A lone glutamate, set among tyrosines on the strands of a Type II bacterial toxin-antitoxin system ParE-like toxin domain-containing protein, marks the site that this nanobody is modelled to cover. All structures and outcomes here are computed, and none has been measured in an experiment.

Target sequence: MSEGPQNREIDVYQSNRFEKALDKLPEKLQQIVEDEIDKIVDNPELGEQKKGDLSYLRVHKFKLNNQLTLLGYSWVENKIELYLLSLEPHENFYQAQKKAPKS

Starting nanobody: QWQLVESGGGLVQAGGSLRLSCTASGFPIRDYIMAWYRQTAGNEREWVAFITLIGSTDYAKSVKGRFTISRDNAKNTVYLQMNSLKPEDTAVYYCATIDFDPGGETVDHWGQGTPVTVSS

Predicted starting complex, target first:
């Protein structure tokens, strides 16, 4: 977030999964993710829309420490909900597939 | 074990109303986008409505203005209020969880389905 007054109409929410994924990153990488979130806040249509009836879901792709990283979010009713922070598919898919929704 | 169980379907006259319920067990719905889908014989399931974590909603064009999705996180239940029902709303209705999957399908779990028949 930049300093000073902002013209904000957009509410941002982070899911528990997103917060936990972000918190696991080293501080330098967290800052890169925060910068990418700022880009989405400035332009909520930045991410590539999911197909069909899930078009309210978007994926923003960027490099994080030379790894392809996916930021999954929704853009509905002037609200951004951040759901997913995922590194290269094989590592993140494996971890995601092992987790239950809530223990 | 994750389970979604729909209820409230049945036979109703055109112009009538039904309220479907979907109760989850094994996980809290508050962390997921929840959705309703429906399926007629011989066709693929079609999306009807979703509700996000913080309550934002949207609807398929064919049901907008007639159907309302809502959630009660304390009861771990999602609802679909169906008003002004038409014969073309006849289908088996399914509750679903939407999990954001990088590059893949986002529907994670399906309910058993509850049949709705709207007679003319």
């Amino acid at each position: 977030m930049s300093e000073g007054p902002q013209n904000r109409e957009i509410d941002v929410y982070q899911s528990n999964r997103f917060e936990k994924a972000l918190d696991k990153l080293p501080e330098k990488l967290q800052q890169i993710v925060e910068d990418e979130i700022d880009k989405i806040v400035d332009n909520p249509e930045l991410g590539e829309q999911k197909k069909g009836d899930l078009s309210y879901l978007r994926v923003h792709k960027f490099k994080l420490n030379n790894q392809l990283t996916l930021l999954g979010y929704s853009w509905v009713e002037n609200k951004i909900e951040l759901y997913l922070l995922s590194l290269e598919p094989h590592e993140n898919f494996y971890q995601a597939q092992k987790k239950a929704p809530k223990s | 074990q994750w389970q979604l169980v729909e209820s409230g379907g049945g036979l109703v006259q055109a112009g009538g109303s039904l309220r479907l319920s979907c109760t989850a067990s094994g996980f809290p719905i508050r962390d997921y986008i929840m959705a309703w889908y429906r399926q007629t014989a011989g066709n693929e399931r079609e999306w009807v409505a979703f509700i996000t974590l913080i309550g934002s909603t949207d609807y398929a064009k064919s049901v907008k203005g007639r159907f309302t999705i809502s959630r009660d996180n304390a009861k771990n239940t999602v609802y679909l209020q169906m008003n002004s029902l038409k014969p073309e709303d006849t289908a088996v209705y399914y509750c679903a969880t939407i999990d954001f999957d990088p590059g893949g399908e986002t529907v994670d779990h399906w309910g058993q389905g509850t049949p709705v028949t709207v007679s003319s």

Numbering is sequential along each chain and follows no antibody scheme. At the start, the binder's CDR2 loop gathers around that glutamate, target E81, while F100 in its CDR3 loop rests on a largely hydrophobic patch. Each step mutates the incumbent, the best design so far, and is judged against it.

## Step 1

What do T52I in CDR2 and I98W and F100I in CDR3 do together?

Result: The set is computed to be unfavorable, so the starting design stays. Binder T52 originally hydrogen-bonds to target E81, which an isoleucine side chain cannot do, and binder F100 covers target L57, G72, Y73, Y83 and L84. Tryptophan adds bulk where binder I98 grazes target Y56 and L57. The variant cannot be placed reliably, so the cause is uncertain.

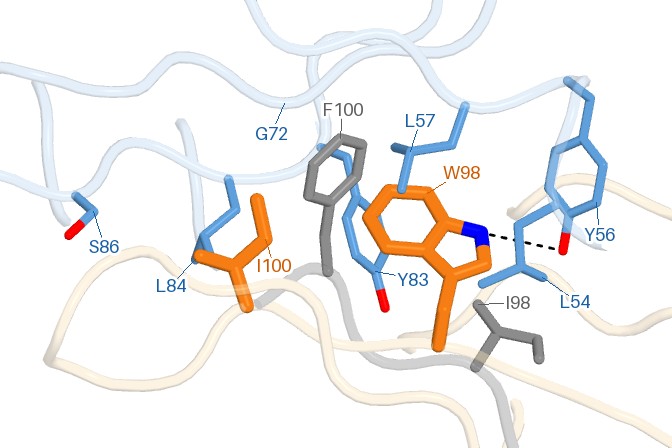
F100I and I98W, with old side chains in gray, new ones in orange and target residues including Y56, L57, Y83 and L84 in blue. Dashes in these pictures mark polar contacts in a single prediction; the description keeps to bonds found in a majority of the models.

## Step 2

How does CDR3 take P102T, G103D and T106V?

Result: The modelled interaction gets much stronger, and all three mutations are kept. Binder T102 trades proline's packing against target L70, L84 and F93 for a backbone hydrogen bond to target S86. Binder V106 still lies on target K50 and L54, while binder D103 comes near the like charge of target E88. Elsewhere, binder E105 gains a salt bridge to target K50, and binder I54 a backbone hydrogen bond to target E81. These bonds may explain the gain, but no single mutation can be credited.

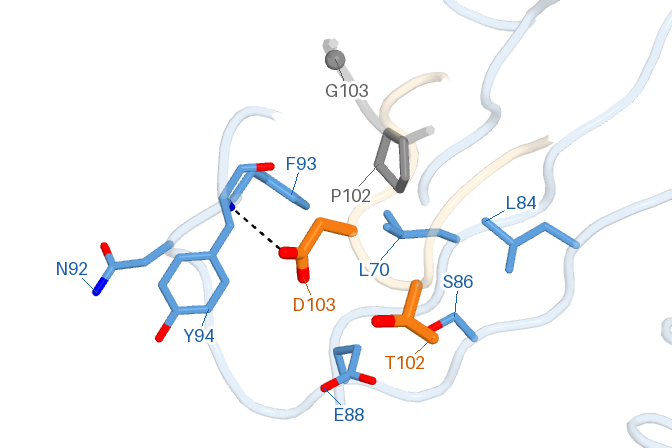
P102T and G103D near target L84, S86, E88 and F93, with the old binder laid onto the new pose.

## Step 3

What follows from I54Y and S56K in CDR2, with F100G in CDR3?

Result: The combination is predicted to be strongly deleterious and is dropped. Glycine removes the ring that covers target L57, V59, Y83 and L84, a plausible cost. The CDR2 mutations also alter residues touching target Y13, V76, K79 and E81, and no dependable pose emerges to show their effects.

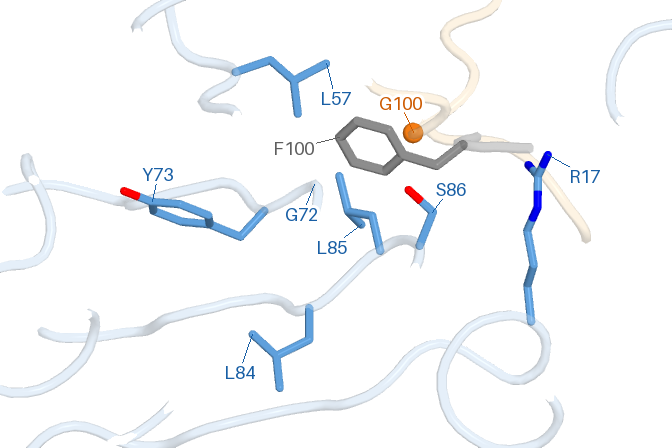
F100G beside target L57, G72, Y73 and L84.

## Step 4

What does I98V in CDR3 do alone?

Result: It is computed to be highly unfavorable, and the incumbent stands. Binder I98 leans on target L54, and valine is one carbon shorter. The variant has no trustworthy pose, and that small contact hardly explains so large a loss.

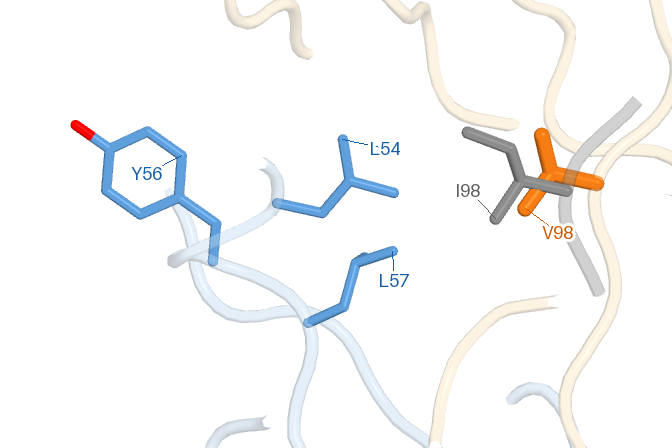
I98V beside target L54, Y56 and L57.

## Step 5

How does D101I in CDR3 fare?

Result: The modelled interaction gets much weaker, so aspartate stays. Binder D101 only brushes target L84, and the isoleucine variant cannot be confidently positioned. The aspartate may help shape the loop, though its target contacts offer no explanation.

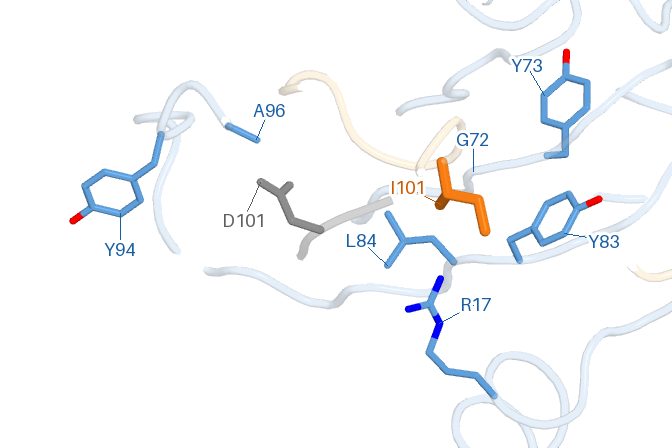
D101I near target R17, Y83 and L84, with the variant laid onto the earlier design's pose.

## Step 6

What comes of D99E in CDR3?

Result: This mutation is predicted to be beneficial and joins the incumbent. Binder D99 forms a salt bridge with target R17, whereas the longer glutamate keeps the charge but scarcely meets the arginine. The contacts do not account for the improvement.

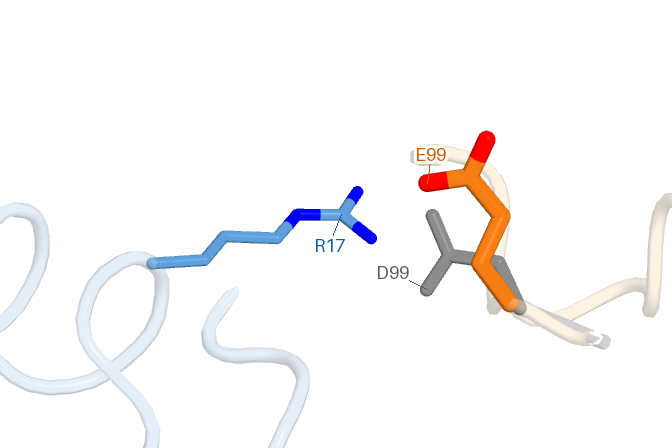
D99E beside target R17.

## Step 7

What happens when I98V comes with V107I and D108K in CDR3?

Result: The trio is computed to be favorable and is carried forward. Binder D108 has no lasting target contact, but lysine there forms a salt bridge with target D53 and lies against target L54. Binder framework residue Y37 also gains contact with that aspartate. Binder V98 touches the target only lightly, and position 107 has no steady contact before or after. Complementary charge is a likely contributor, though it is not isolated. The earlier cost of I98V appears to depend on context.

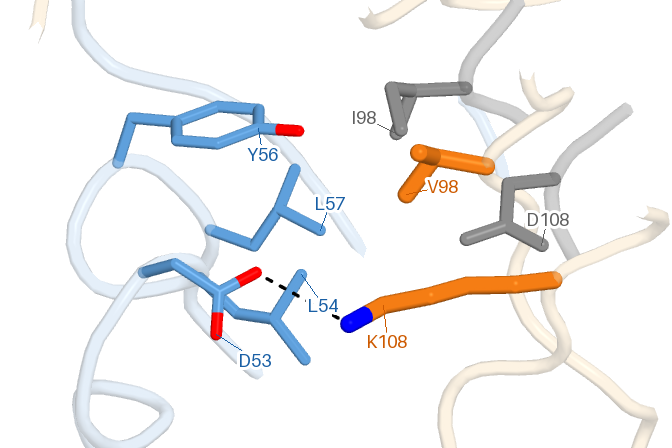
I98V and D108K with target D53, L54, Y56 and L57.

## Step 8

What is the effect of E105Y in CDR3?

Result: It is predicted to be strongly deleterious, and glutamate is retained. Tyrosine lies against target K50, L54 and L57 but cannot replace the salt bridge to the lysine. The pose moves, bringing some new packing while breaking hydrogen bonds from binder D31 to target N16 and binder Y37 to target D53. The charge pair probably helps hold the nanobody in place.

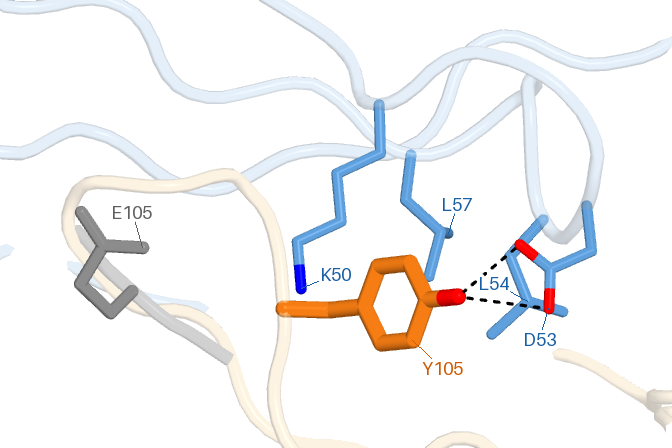
E105Y near target K50, D53, L54 and L57, with the old binder laid onto the new pose.

## Step 9

How does the design respond to T102W in CDR3?

Result: The change is predicted to be neutral, and the incumbent keeps threonine. Tryptophan preserves the backbone hydrogen bond to target S86 and adds packing on target S86, P89 and Y94, while binder D101 gains a salt bridge to target K102. The extra contacts bring no clear advantage.

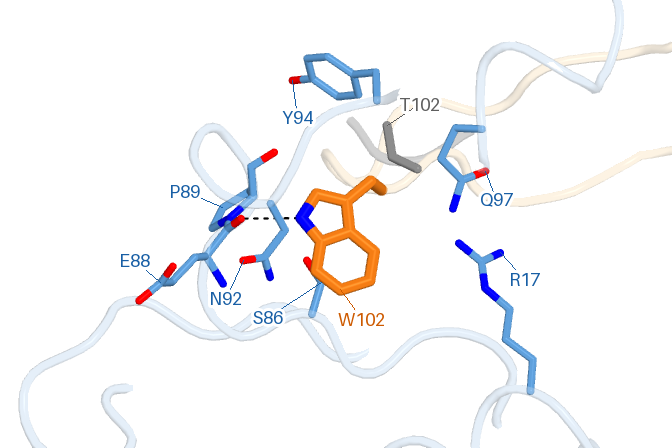
T102W beside target S86, P89 and Y94.

## Step 10

What about D31L in CDR1, with G104Q and K108L in CDR3?

Result: The modelled interaction gets far weaker, and none is kept. The leucines give up binder D31's hydrogen bond to target N16 and binder K108's salt bridge to target D53. Binder Q104 retains the backbone bond to target K50, but the pose shifts, and binder T102 and E105 lose their bonds to target S86 and K50. The combined loss of polar links is a likely cause.

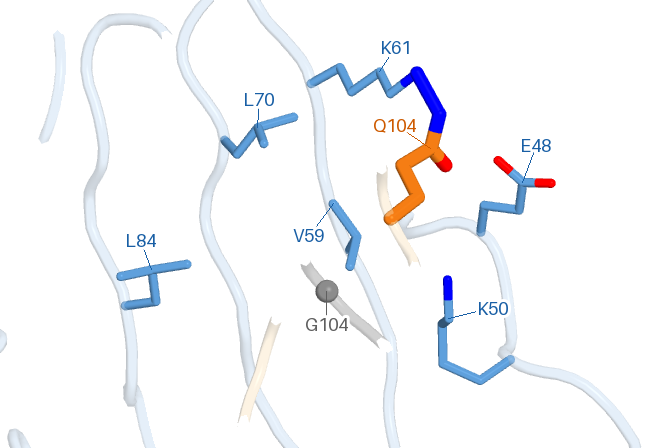
G104Q near target K50, V59 and L70.

## Step 11

Where do T52F and L53N in CDR2 and G104L in CDR3 lead?

Result: Together they are computed to be highly unfavorable, leaving the incumbent unchanged. Phenylalanine lacks the hydroxyl that can bond to target E81, and asparagine puts a polar group where leucine meets target Y13, S15 and Y83. G104L adds bulk where the binder backbone bonds to target K50. Without a reliable pose, each remains only a possible cause.

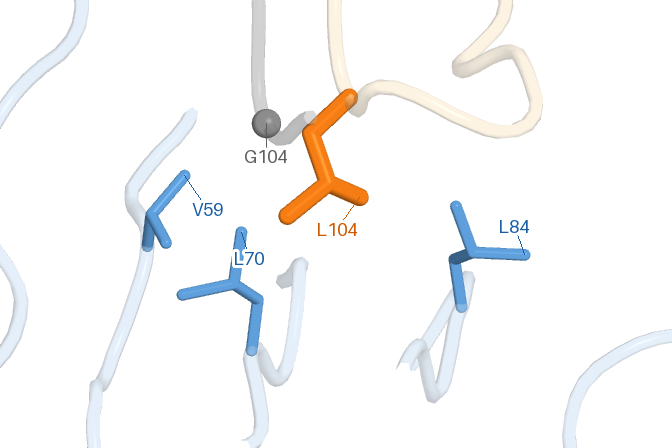
G104L near target V59, L70 and L84.

## Step 12

How do S56N in CDR2 and E99D and T102D in CDR3 compare with the incumbent?

Result: They are predicted to be deleterious and are set aside. Binder N56 keeps its contact with target V76 and adds a hydrogen bond to that residue's backbone. Both new aspartates form salt bridges with target R17, and the bond to target S86 survives. Crowding acids around binder D101 may carry a cost, but the contacts alone do not explain the loss.

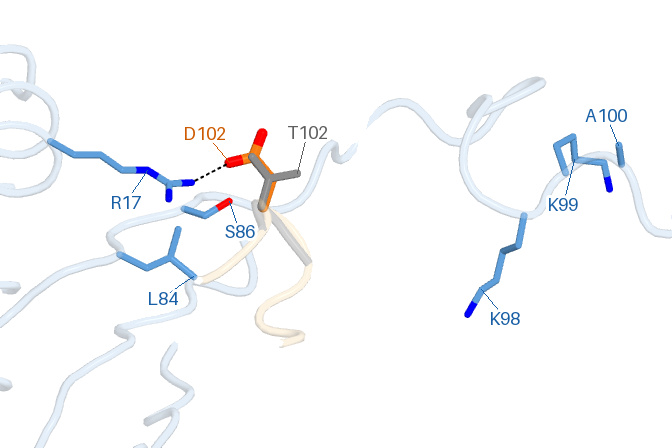
T102D beside target R17, L84 and S86.

## Step 13

What do L53R in CDR2 and F100L and D103Y in CDR3 bring?

Result: A much weaker modelled interaction leaves the incumbent in place. Binder R53 bonds to the backbone of target Q14 but loses leucine's contact with target Y13 and its backbone bond to target E81. Binder T52 also lets go of that glutamate. Binder L100 misses target V59 and Y83, which phenylalanine reaches, while binder Y103 touches target A96. Disturbing both the CDR2 bonds and the hydrophobic patch probably outweighs the additions.

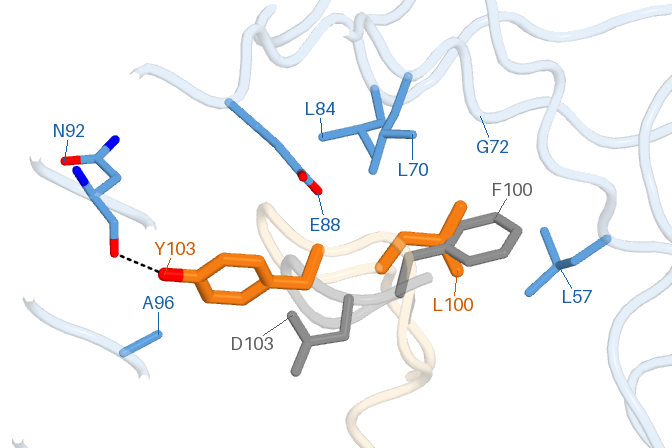
F100L and D103Y with target L57, G72, L84 and A96.

## Step 14

What happens with S56V in CDR2, plus V98T and T102P in CDR3?

Result: This group is computed to be unfavorable and is not adopted. Binder V56 reaches beyond target V76 to E77 and K79, while binder F50 loses its own contact with target V76. Binder T98 touches as lightly as valine, and binder P102 keeps the backbone bond to target S86 while meeting target F93. The lost packing may matter, but the mutations are not tested separately.

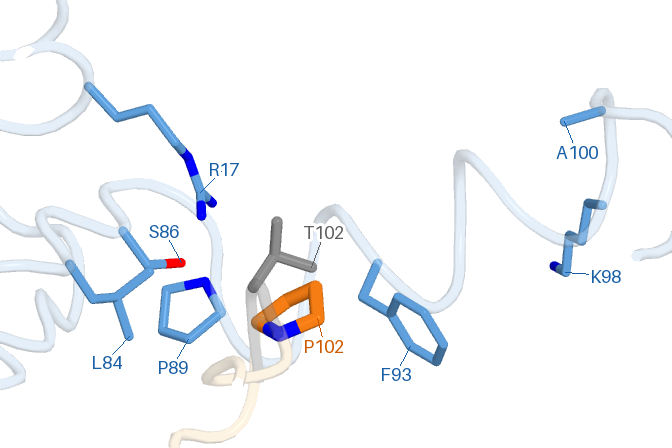
T102P beside target L84, S86 and F93.

## Step 15

How do D31S, I54W and G104S, one in each CDR, turn out?

Result: The set is predicted to be strongly deleterious and is discarded. The serines lose the hydrogen bonds to target N16 and K50. Binder W54 spreads onto target Q14, S15 and Y83, and in the altered pose binder L53 loses its contacts with target Y13 and S15 and its backbone bond to target E81. Tryptophan may be displacing its neighbor, and new hydrogen bonds elsewhere do not appear to compensate.

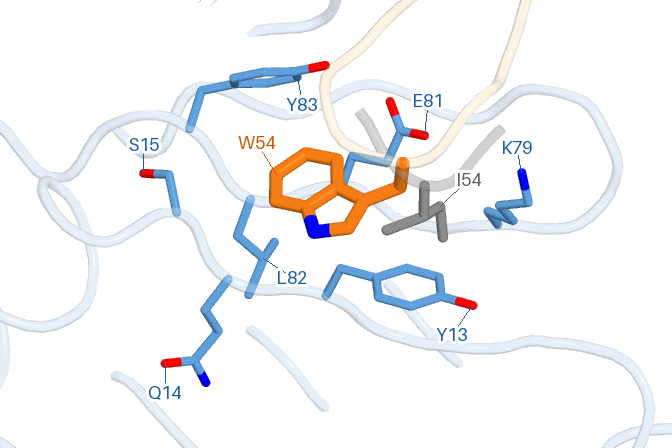
I54W among target Y13, S15, K79, E81 and Y83.

## Step 16

What does S56Y in CDR2 do by itself?

Result: The modelled interaction gets weaker, so serine remains. The tyrosine touches target E77 as well as V76, and binder Y32 meets target R17. However, binder F50 and T52 lose packing against target V76 and E81, respectively, and binder F100 loses its backbone bond to target R17. A larger side chain here seems to unsettle other contacts.

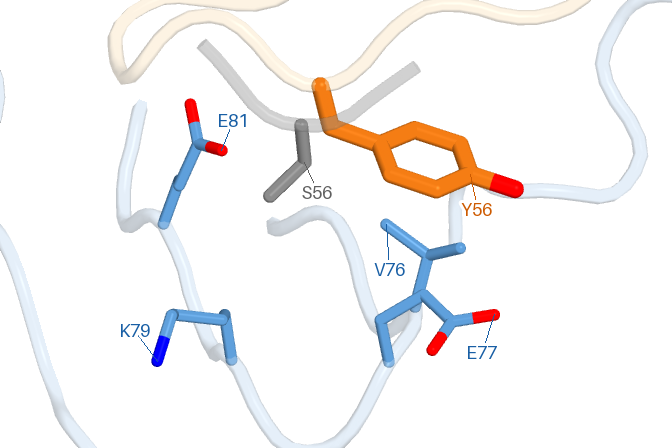
Binder mutation S56Y beside target V76, E77, K79 and E81.

## What does this target want from a binder?

The best design comes from step 7 and carries I98V, D99E, P102T, G103D, T106V, V107I and D108K. Its pose is confidently predicted, and its modelled interaction is much stronger than that of the start.

Final nanobody: QWQLVESGGGLVQAGGSLRLSCTASGFPIRDYIMAWYRQTAGNEREWVAFITLIGSTDYAKSVKGRFTISRDNAKNTVYLQMNSLKPEDTAVYYCATVEFDTDGEVIKHWGQGTPVTVSS

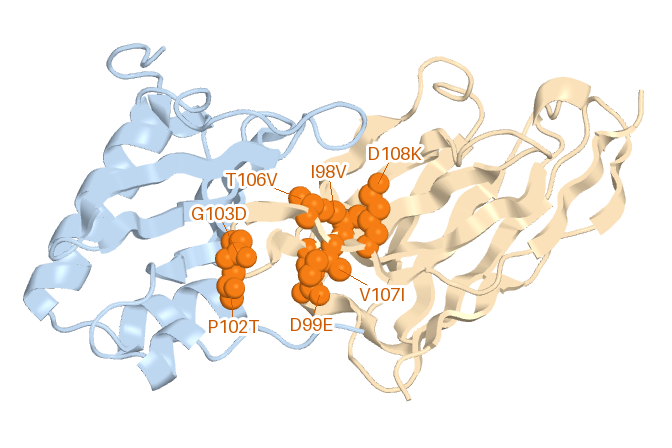
The whole final complex, with the target in pale blue, the binder in pale orange and side chains that differ from the start as orange spheres.

The predictions favor a hydrophobic center bordered by well-placed polar bonds. Binder F100 covers target L57, V59, G72, Y83 and L84. In CDR2, binder T52 offers a small hydroxyl side chain to target E81, while the aliphatic L53 and I54 bond to it through their backbones and lie on target Y13. Every replacement at these four positions fares worse, although always alongside other mutations.

Around that center, the predictions favor an acid at binder 105 for target K50 and, less directly tested, a lysine at binder 108 for target D53. The best design also has binder D31 bonding to target N16, binder V106 against target L54 and L57, and backbone bonds from binder T102 and G104 to target S86 and K50.

The models argue against removing those charge pairs, replacing binder D101 with isoleucine, or enlarging binder I54, S56 or G104. Added bulk and extra salt bridges do not reliably improve predicted binding, so a new contact is best weighed against the ones it may disturb.